The target was a YhcH/YjgK/YiaL family protein from an Anaerolineales bacterium.

Target sequence: MIIDRIENASLYYEVHTKFKLAFGYIESIDTATIPAGKYEIDGTAMYALVQEYNTKLKEQGRWEAHRRFIDLQYMVQGTEGMGYSNIHHLQQGEYDASKDFLPLFGEGDQVALKSGSFVLLLPEDAHMPGMAIGEPAPIKKVVIKIAVE

Starting minibinder sequence: RNRRFVEVDEEFVFETLRNGGSVEDVLKLVQELKEQGLGDPEVLEEAIRMLQRMIEEEERRRRQ

Backbone model:
């Protein structure tokens, strides 16, 4: 898991062949005004999910991981609590290949993702998104799905 | 070609709900996109029906 401010994105361009394109997409759009929805970046290999929702209480959180895609999640507005653990430190459920979704069970750590920050989630990065820091509050984020291959 | 329409598909709906979106918030969003002519109207109608069923199920559970 890599968490940093978007201004530091260039430090990570060489970590994966597609990261420069992914960060470049975030810089190319007006994140404040882009409507929520799905946007193609590079065929099926890279696309964006622009999401708006209210954060929820931790008791409602779910652990997940992805095998086929890396997530680059950029926080446009608000603050989201995100759980983190390595998948090998949790009990793994049954992988759903049709949704690229690995459910997990157990406990981990929590980090706060603030407006202007991003997180990179690789296949071994189990995460619990959407958590409130204090009271539930609205957020907007851009999730870029980057094919592992 | 210029892409003027936002895509909304099953993945977007499920990911938003899993990440913490309320069913009511997502329904409002999908209805607004449909009114603006953004996205595939058949996919948006299916999403609306699914979200409406989820609201009805939540209401039944709360009445028990």
């Amino acid at each position: 898991m890599i968490i940093d401010r978007i201004e530091n994105a260039s430090l990570y361009y060489e970590v994966h062949t597609k990261f420069k394109l992914a960060f470049g997409y975030i810089e190319s759009i007006d994140t404040a005004t882009i409507p929520a929805g799905k946007y193609e970046i590079d065929g099926t290999a890279m696309y964006a999910l622009v999401q708006e929702y209210n954060t929820k209480l931790k008791e409602q959180g779910r652990w997940e991981a992805h095998r086929r895609f890396i997530d680059l999640q950029y926080m446009v507005q608000g603050t989201e609590g995100m759980g983190y653990s390595n998948i090998h430190h949790l009990q793994q459920g049954e992988y759903d290949a049709s949704k690229d979704f690995l459910p997990l069970f157990g406990e981990g750590d929590q980090v706060a993702l603030k407006s202007g920050s991003f997180v990179l989630l690789l296949p071994e990065d189990a995460h619990m998104p959407g958590m409130a820091i204090g009271e539930p509050a609205p957020i907007k984020k851009v999730v870029i799905k980057i094919a592992v291959e | 070609r210029n892409r003027r329409f936002v895509e909304v598909d099953e993945e977007f709906v499920f990911e938003t709900l899993r990440n913490g979106g309320s069913v009511e918030d997502v329904l409002k969003l999908v209805q607004e996109l449909k009114e603006q002519g953004l996205g595939d109207p058949e996919v948006l109608e299916e999403a609306i029906r699914m979200l409406q069923r989820m609201i009805e199920e939540e209401e039944r559970r709360r009445r028990q």

All structures and changes in binding described here were predicted, not measured.

## Mutant 1: R3H and G20L

Binder Arg3 formed a salt bridge with target Glu40, while Gly20 grazed target Tyr53, Asn54 and Lys56. The predicted outcome for R3H with G20L, against the starting parent sequence, was a loss. The mutant could not be placed reliably on the target, but leucine may have been too bulky for the loop after the first helix.

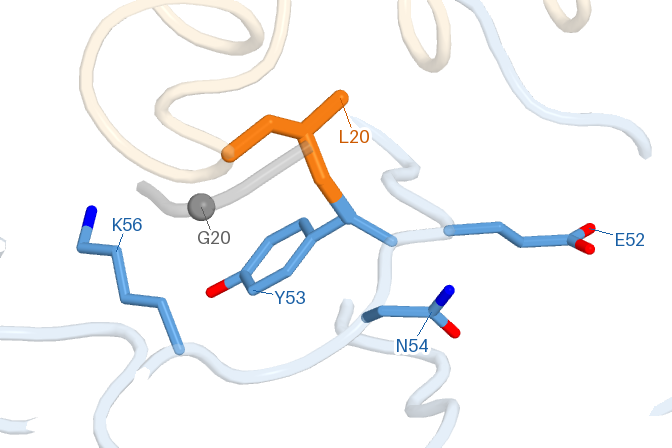
G20L near target Tyr53, Asn54 and Lys56, with the old residue gray, the new one orange and the target blue. These views use one predicted model apiece and draw its polar contacts as dashes; the text counts only contacts that most of the models share.

## Mutant 2: E7L and D9Y

Binder Glu7 and Asp9 both lay against target Lys38, the former making a backbone hydrogen bond and the latter a salt bridge. With E7L and D9Y in place, the modelled binder underperformed the parent sequence. Its position was uncertain, though removing two negative charges beside a lysine was a plausible cost.

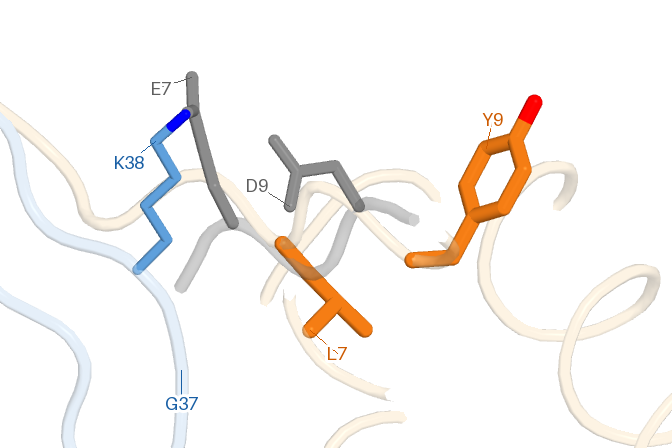
E7L and D9Y beside target Gly37 and Lys38.

## Mutant 3: T16L and N19W

In the binder's first helix, Thr16 brushed target Gln51, Glu52 and Tyr53, while Asn19 hydrogen-bonded to Gln51 and rested on target Tyr53 and Pro129. Put simply, T16L and N19W were predicted to make the binder stick less tightly. No dependable arrangement emerged; the larger, hydrophobic side chains perhaps suited this partly polar patch poorly.

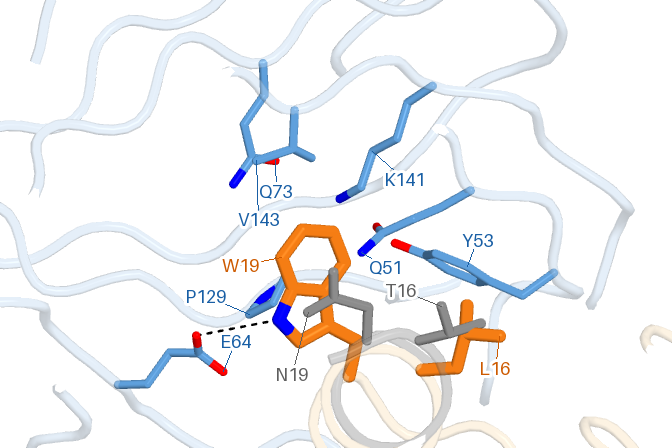
T16L and N19W with target Gln51, Tyr53 and Pro129.

## Mutant 4: N19D and G21F

N19D put a charge on the binder's partner for target Gln51, and G21F added a ring where glycine had skimmed target Tyr53. Relative to the parent sequence, the computed result was a loss. The new contacts were unresolved, so the charge, the ring or both could have been responsible.

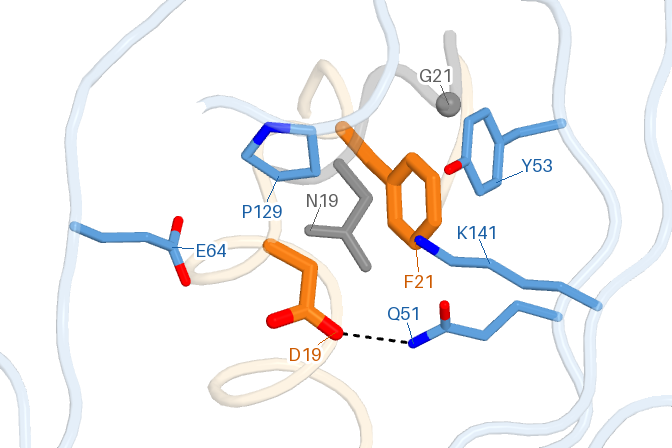
N19D and G21F with target Gln51, Tyr53 and Glu64.

## Mutant 5: V6Y and G21R

Binder Val6 sat in a loop against target Pro35, Gly37 and Tyr39, and Gly21 lay near target Tyr53. Carrying V6Y and G21R, the binder was predicted to fall short of the parent sequence. It had no trustworthy placement, although crowding was conceivable at either enlarged position.

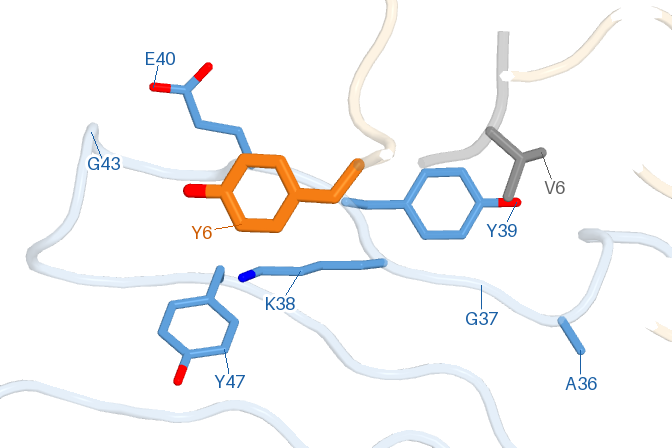
V6Y laid onto the parent's pose, near target Gly37, Lys38 and Tyr39.

## Mutant 6: R3H and T16N

R3H replaced the binder arginine paired with target Glu40, and T16N altered a light contact with target Gln51, Glu52 and Tyr53. The binder was expected to stick about as before, and the parent sequence was retained.

Asn16 remained a glancing contact. Binder His3 and Leu33 now met target Pro35, which Val6 left. The salt bridge was apparently either dispensable or offset by this packing.

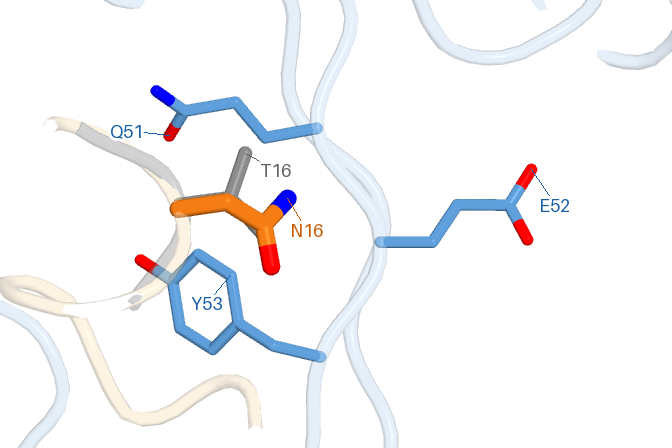
T16N beside target Gln51, Glu52 and Tyr53.

## Mutant 7: E11L and N19F

Binder Glu11, in the first helix, made a salt bridge with target Lys38 and a hydrogen bond to Tyr47, while binder Asn19 bonded to target Gln51. For E11L with N19F, the predicted outcome against the parent sequence was a loss. The complex was poorly defined, but neither new side chain could supply those polar interactions, a likely penalty.

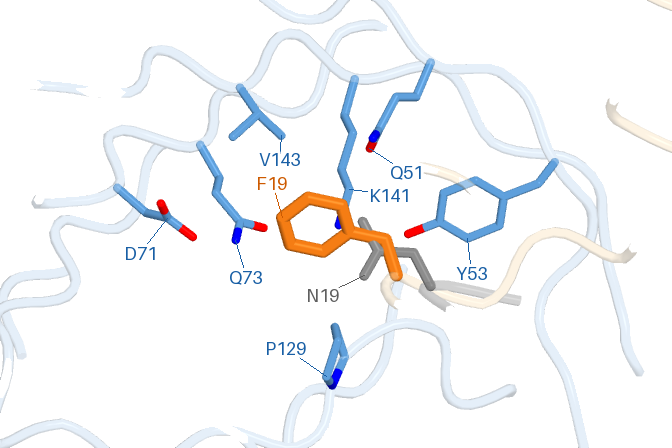
N19F among target Gln51, Tyr53 and Pro129.

## Mutant 8: N19I and G20A

Binder Asn19 touched target Gln51, Tyr53 and Pro129, whereas Gly20 hardly reached the surface. With N19I and G20A in place, the modelled binder roughly matched the parent sequence, which was kept.

Ile19 lost the Gln51 hydrogen bond but preserved the packing and made a backbone hydrogen bond to target Lys56. Ala20 settled against target Tyr53. These gains and losses may have cancelled.

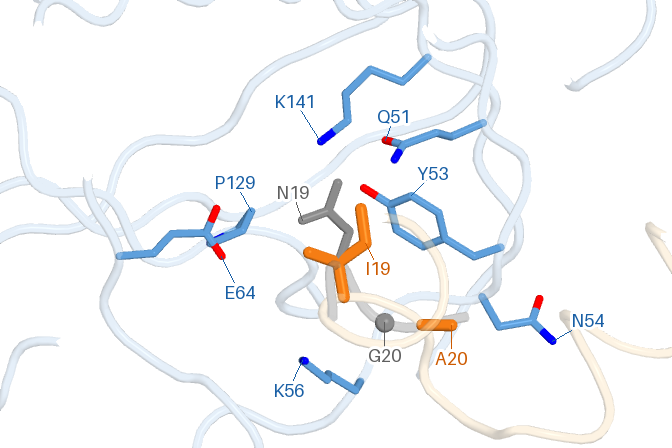
N19I and G20A with target Gln51, Tyr53, Lys56 and Pro129.

## Mutant 9: E15P and N19Q

Binder Glu15 lay on target Leu49, close to the like charge of target Glu64, and Asn19 bonded to target Gln51. In short, E15P and N19Q left predicted binding about unchanged and were not adopted. Proline usually strains a helix, and without a reliable structure this tolerance went unexplained.

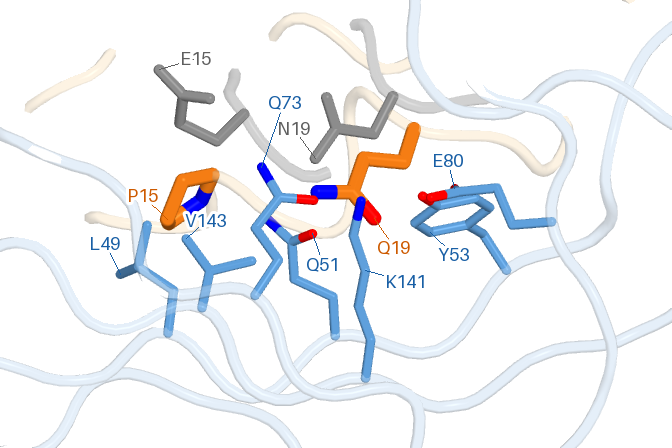
E15P and N19Q laid onto the parent's pose, near target Leu49, Gln51 and Tyr53.

## Mutant 10: R3V and E11D

R3V removed the binder's partner for target Glu40, and E11D shortened the acid that reached target Lys38 and Tyr47. The computed comparison was a wash, so the parent sequence stayed. Contacts could not be assigned, but Arg3 again seemed expendable, and retaining the charge at position 11 may have sufficed.

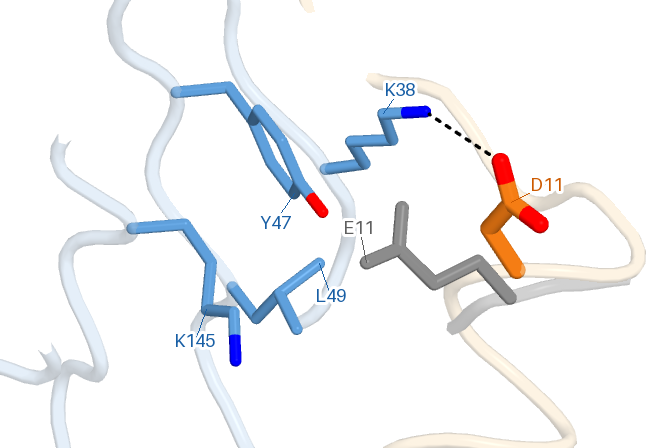
E11D near target Lys38 and Tyr47.

## Mutant 11: N19D and G21A

Binder Asn19 engaged target Gln51, Tyr53 and Pro129, while Gly21 only brushed Tyr53. With N19D and G21A, the binder was predicted to outbind the parent sequence, and both mutations were carried forward.

Ala21 and binder Asp25 now leaned on target Tyr53, and binder Thr16 gained a hydrogen bond to target Gln51, although Val6 lost target Pro35. Asp19 bonded to Gln51 and made a backbone hydrogen bond with Tyr53, but sat near negatively charged target Glu64. Mutant 4 differed only in having phenylalanine at position 21, suggesting that a methyl group fitted where a ring did not.

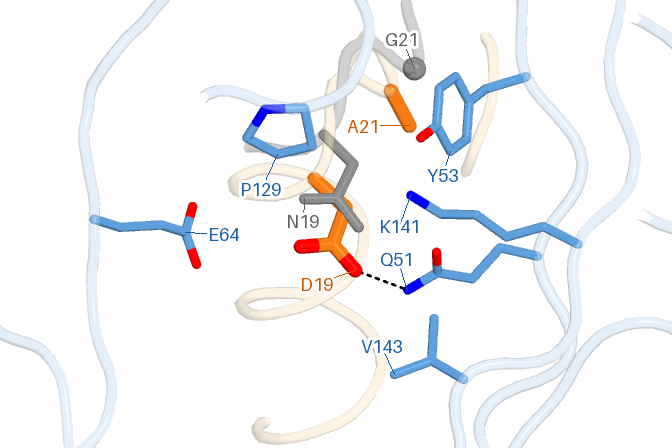
N19D and G21A with target Gln51, Tyr53 and Glu64.

## Mutant 12: R4F and F12H

Binder Arg4 scarcely met target Tyr39, whereas Phe12 extended from the first helix over target Gly37, Lys38 and Leu49. Together, R4F and F12H were predicted to make the binder stick far less tightly than the new parent sequence. No clear binding mode emerged. Putting polar histidine in a hydrophobic contact was the likelier cause, though it was not tested alone.

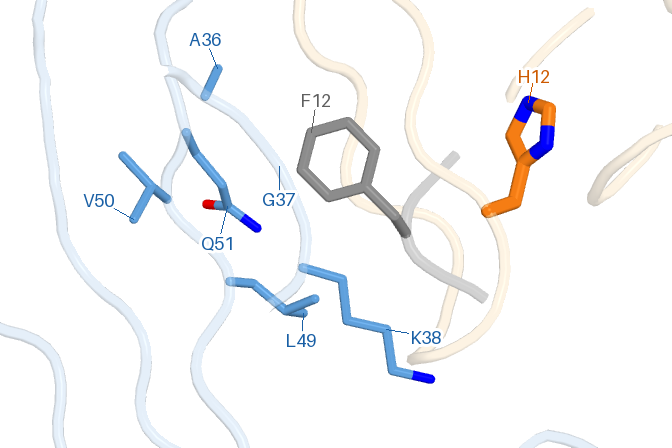
F12H beside target Gly37, Lys38 and Leu49.

## Mutant 13: N2D and A21L

Binder Asn2 had no consistent target contact, and Ala21 rested on target Tyr53. The predicted outcome for N2D with A21L was a large loss against the parent sequence. The geometry was uncertain, but leucine joined phenylalanine and arginine in suggesting limited room at position 21.

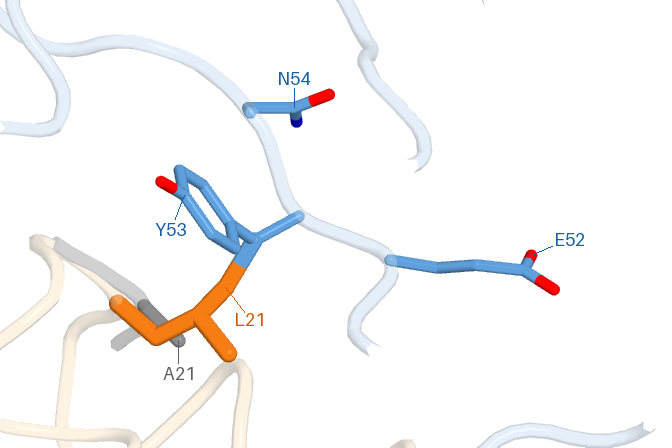
A21L near target Glu52, Tyr53 and Asn54.

## Mutant 14: D9M and E15K

Binder Asp9 paired with target Lys38. In this parent sequence, Glu15 lay on target Leu49, hydrogen-bonded to Tyr47 and formed a salt bridge with Lys145. With D9M and E15K in place, the modelled binder performed far worse. It could not be positioned with confidence; removing one negative charge and reversing another probably cost it attraction to both lysines.

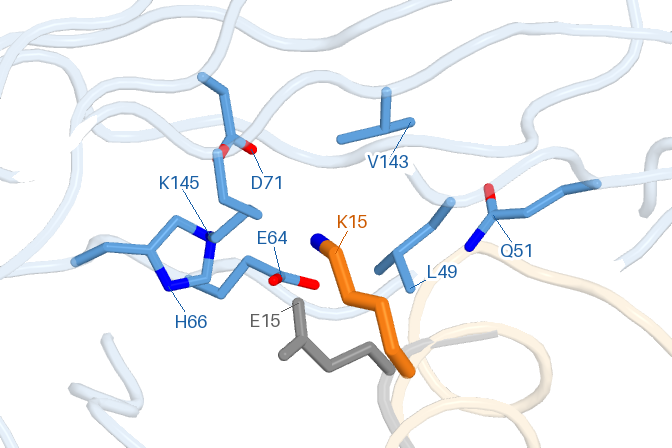
E15K with target Leu49, Glu64 and Lys145.

## Mutant 15: F5V and V6P

In the binder's opening loop, Phe5 grazed target Lys38 and Tyr39, and Val6 lay against target Gly37 and Tyr39. Put simply, F5V and V6P tightened predicted binding, and both entered the parent sequence.

Val5 and Pro6 touched the same residues as before, so the contacts did not explain the gain. Proline may have stiffened the loop in a shape suited to binding.

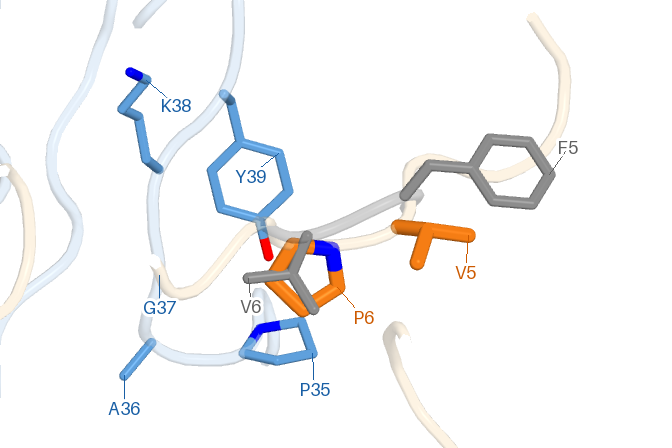
F5V and V6P along target Gly37, Lys38 and Tyr39.

## Mutant 16: D19N and L29I

Binder Asp19 bonded to target Gln51 and Tyr53 near Glu64, while Leu29, in the binder's second helix, touched target Ala36 and Glu52. Against the parent sequence, the predicted outcome for D19N with L29I was a large gain, and both were kept.

Asn19 preserved the hydrogen bonds without placing a negative charge beside Glu64. Ile29 touched only Ala36, and binder Glu15 lost its bond to target Tyr47. Relief of repulsion plausibly helped, but its share could not be separated from that of L29I.

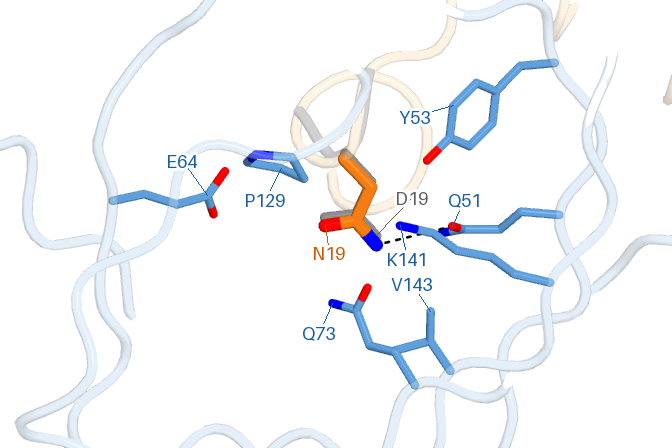
D19N with target Gln51, Tyr53 and Glu64.

## What the target favored

Mutant 16 was the best design overall, with a confidently modelled interface and far better predicted binding than the start. Its net mutations were F5V, V6P, G21A and L29I.

Final sequence: RNRRVPEVDEEFVFETLRNGASVEDVLKIVQELKEQGLGDPEVLEEAIRMLQRMIEEEERRRRQ

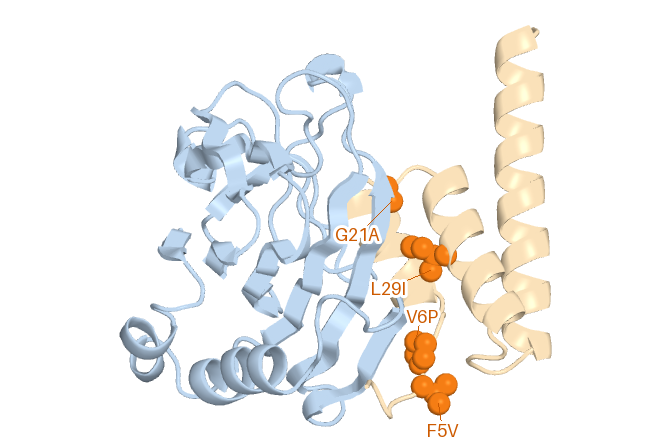
The final complex, with the target pale blue, the binder pale orange and side chains that differ from the start as orange spheres.

Around target Lys38 and Lys145, the predictions favored acidic side chains at binder positions 9, 11 and 15, supported by a backbone hydrogen bond from Glu7. They also favored nonpolar packing nearby: binder Phe12 on target Gly37, Lys38 and Leu49, Pro6 on target Gly37 and Tyr39, and Ile29 on target Ala36. At target Gln51, the preferred partners were neutral hydrogen-bonding residues, Thr16 and Asn19, while the binder's small Ala21 and its Asp25 lay against target Tyr53.

Because mutations came in pairs, the cautions remained inferences. The predictions argued against aromatic residues at binder position 19, and probably a negative charge there, as well as bulk at 20 or 21, a polar replacement for Phe12, lysine at 15, and hydrophobic substitutes for the acids at 9 and 11.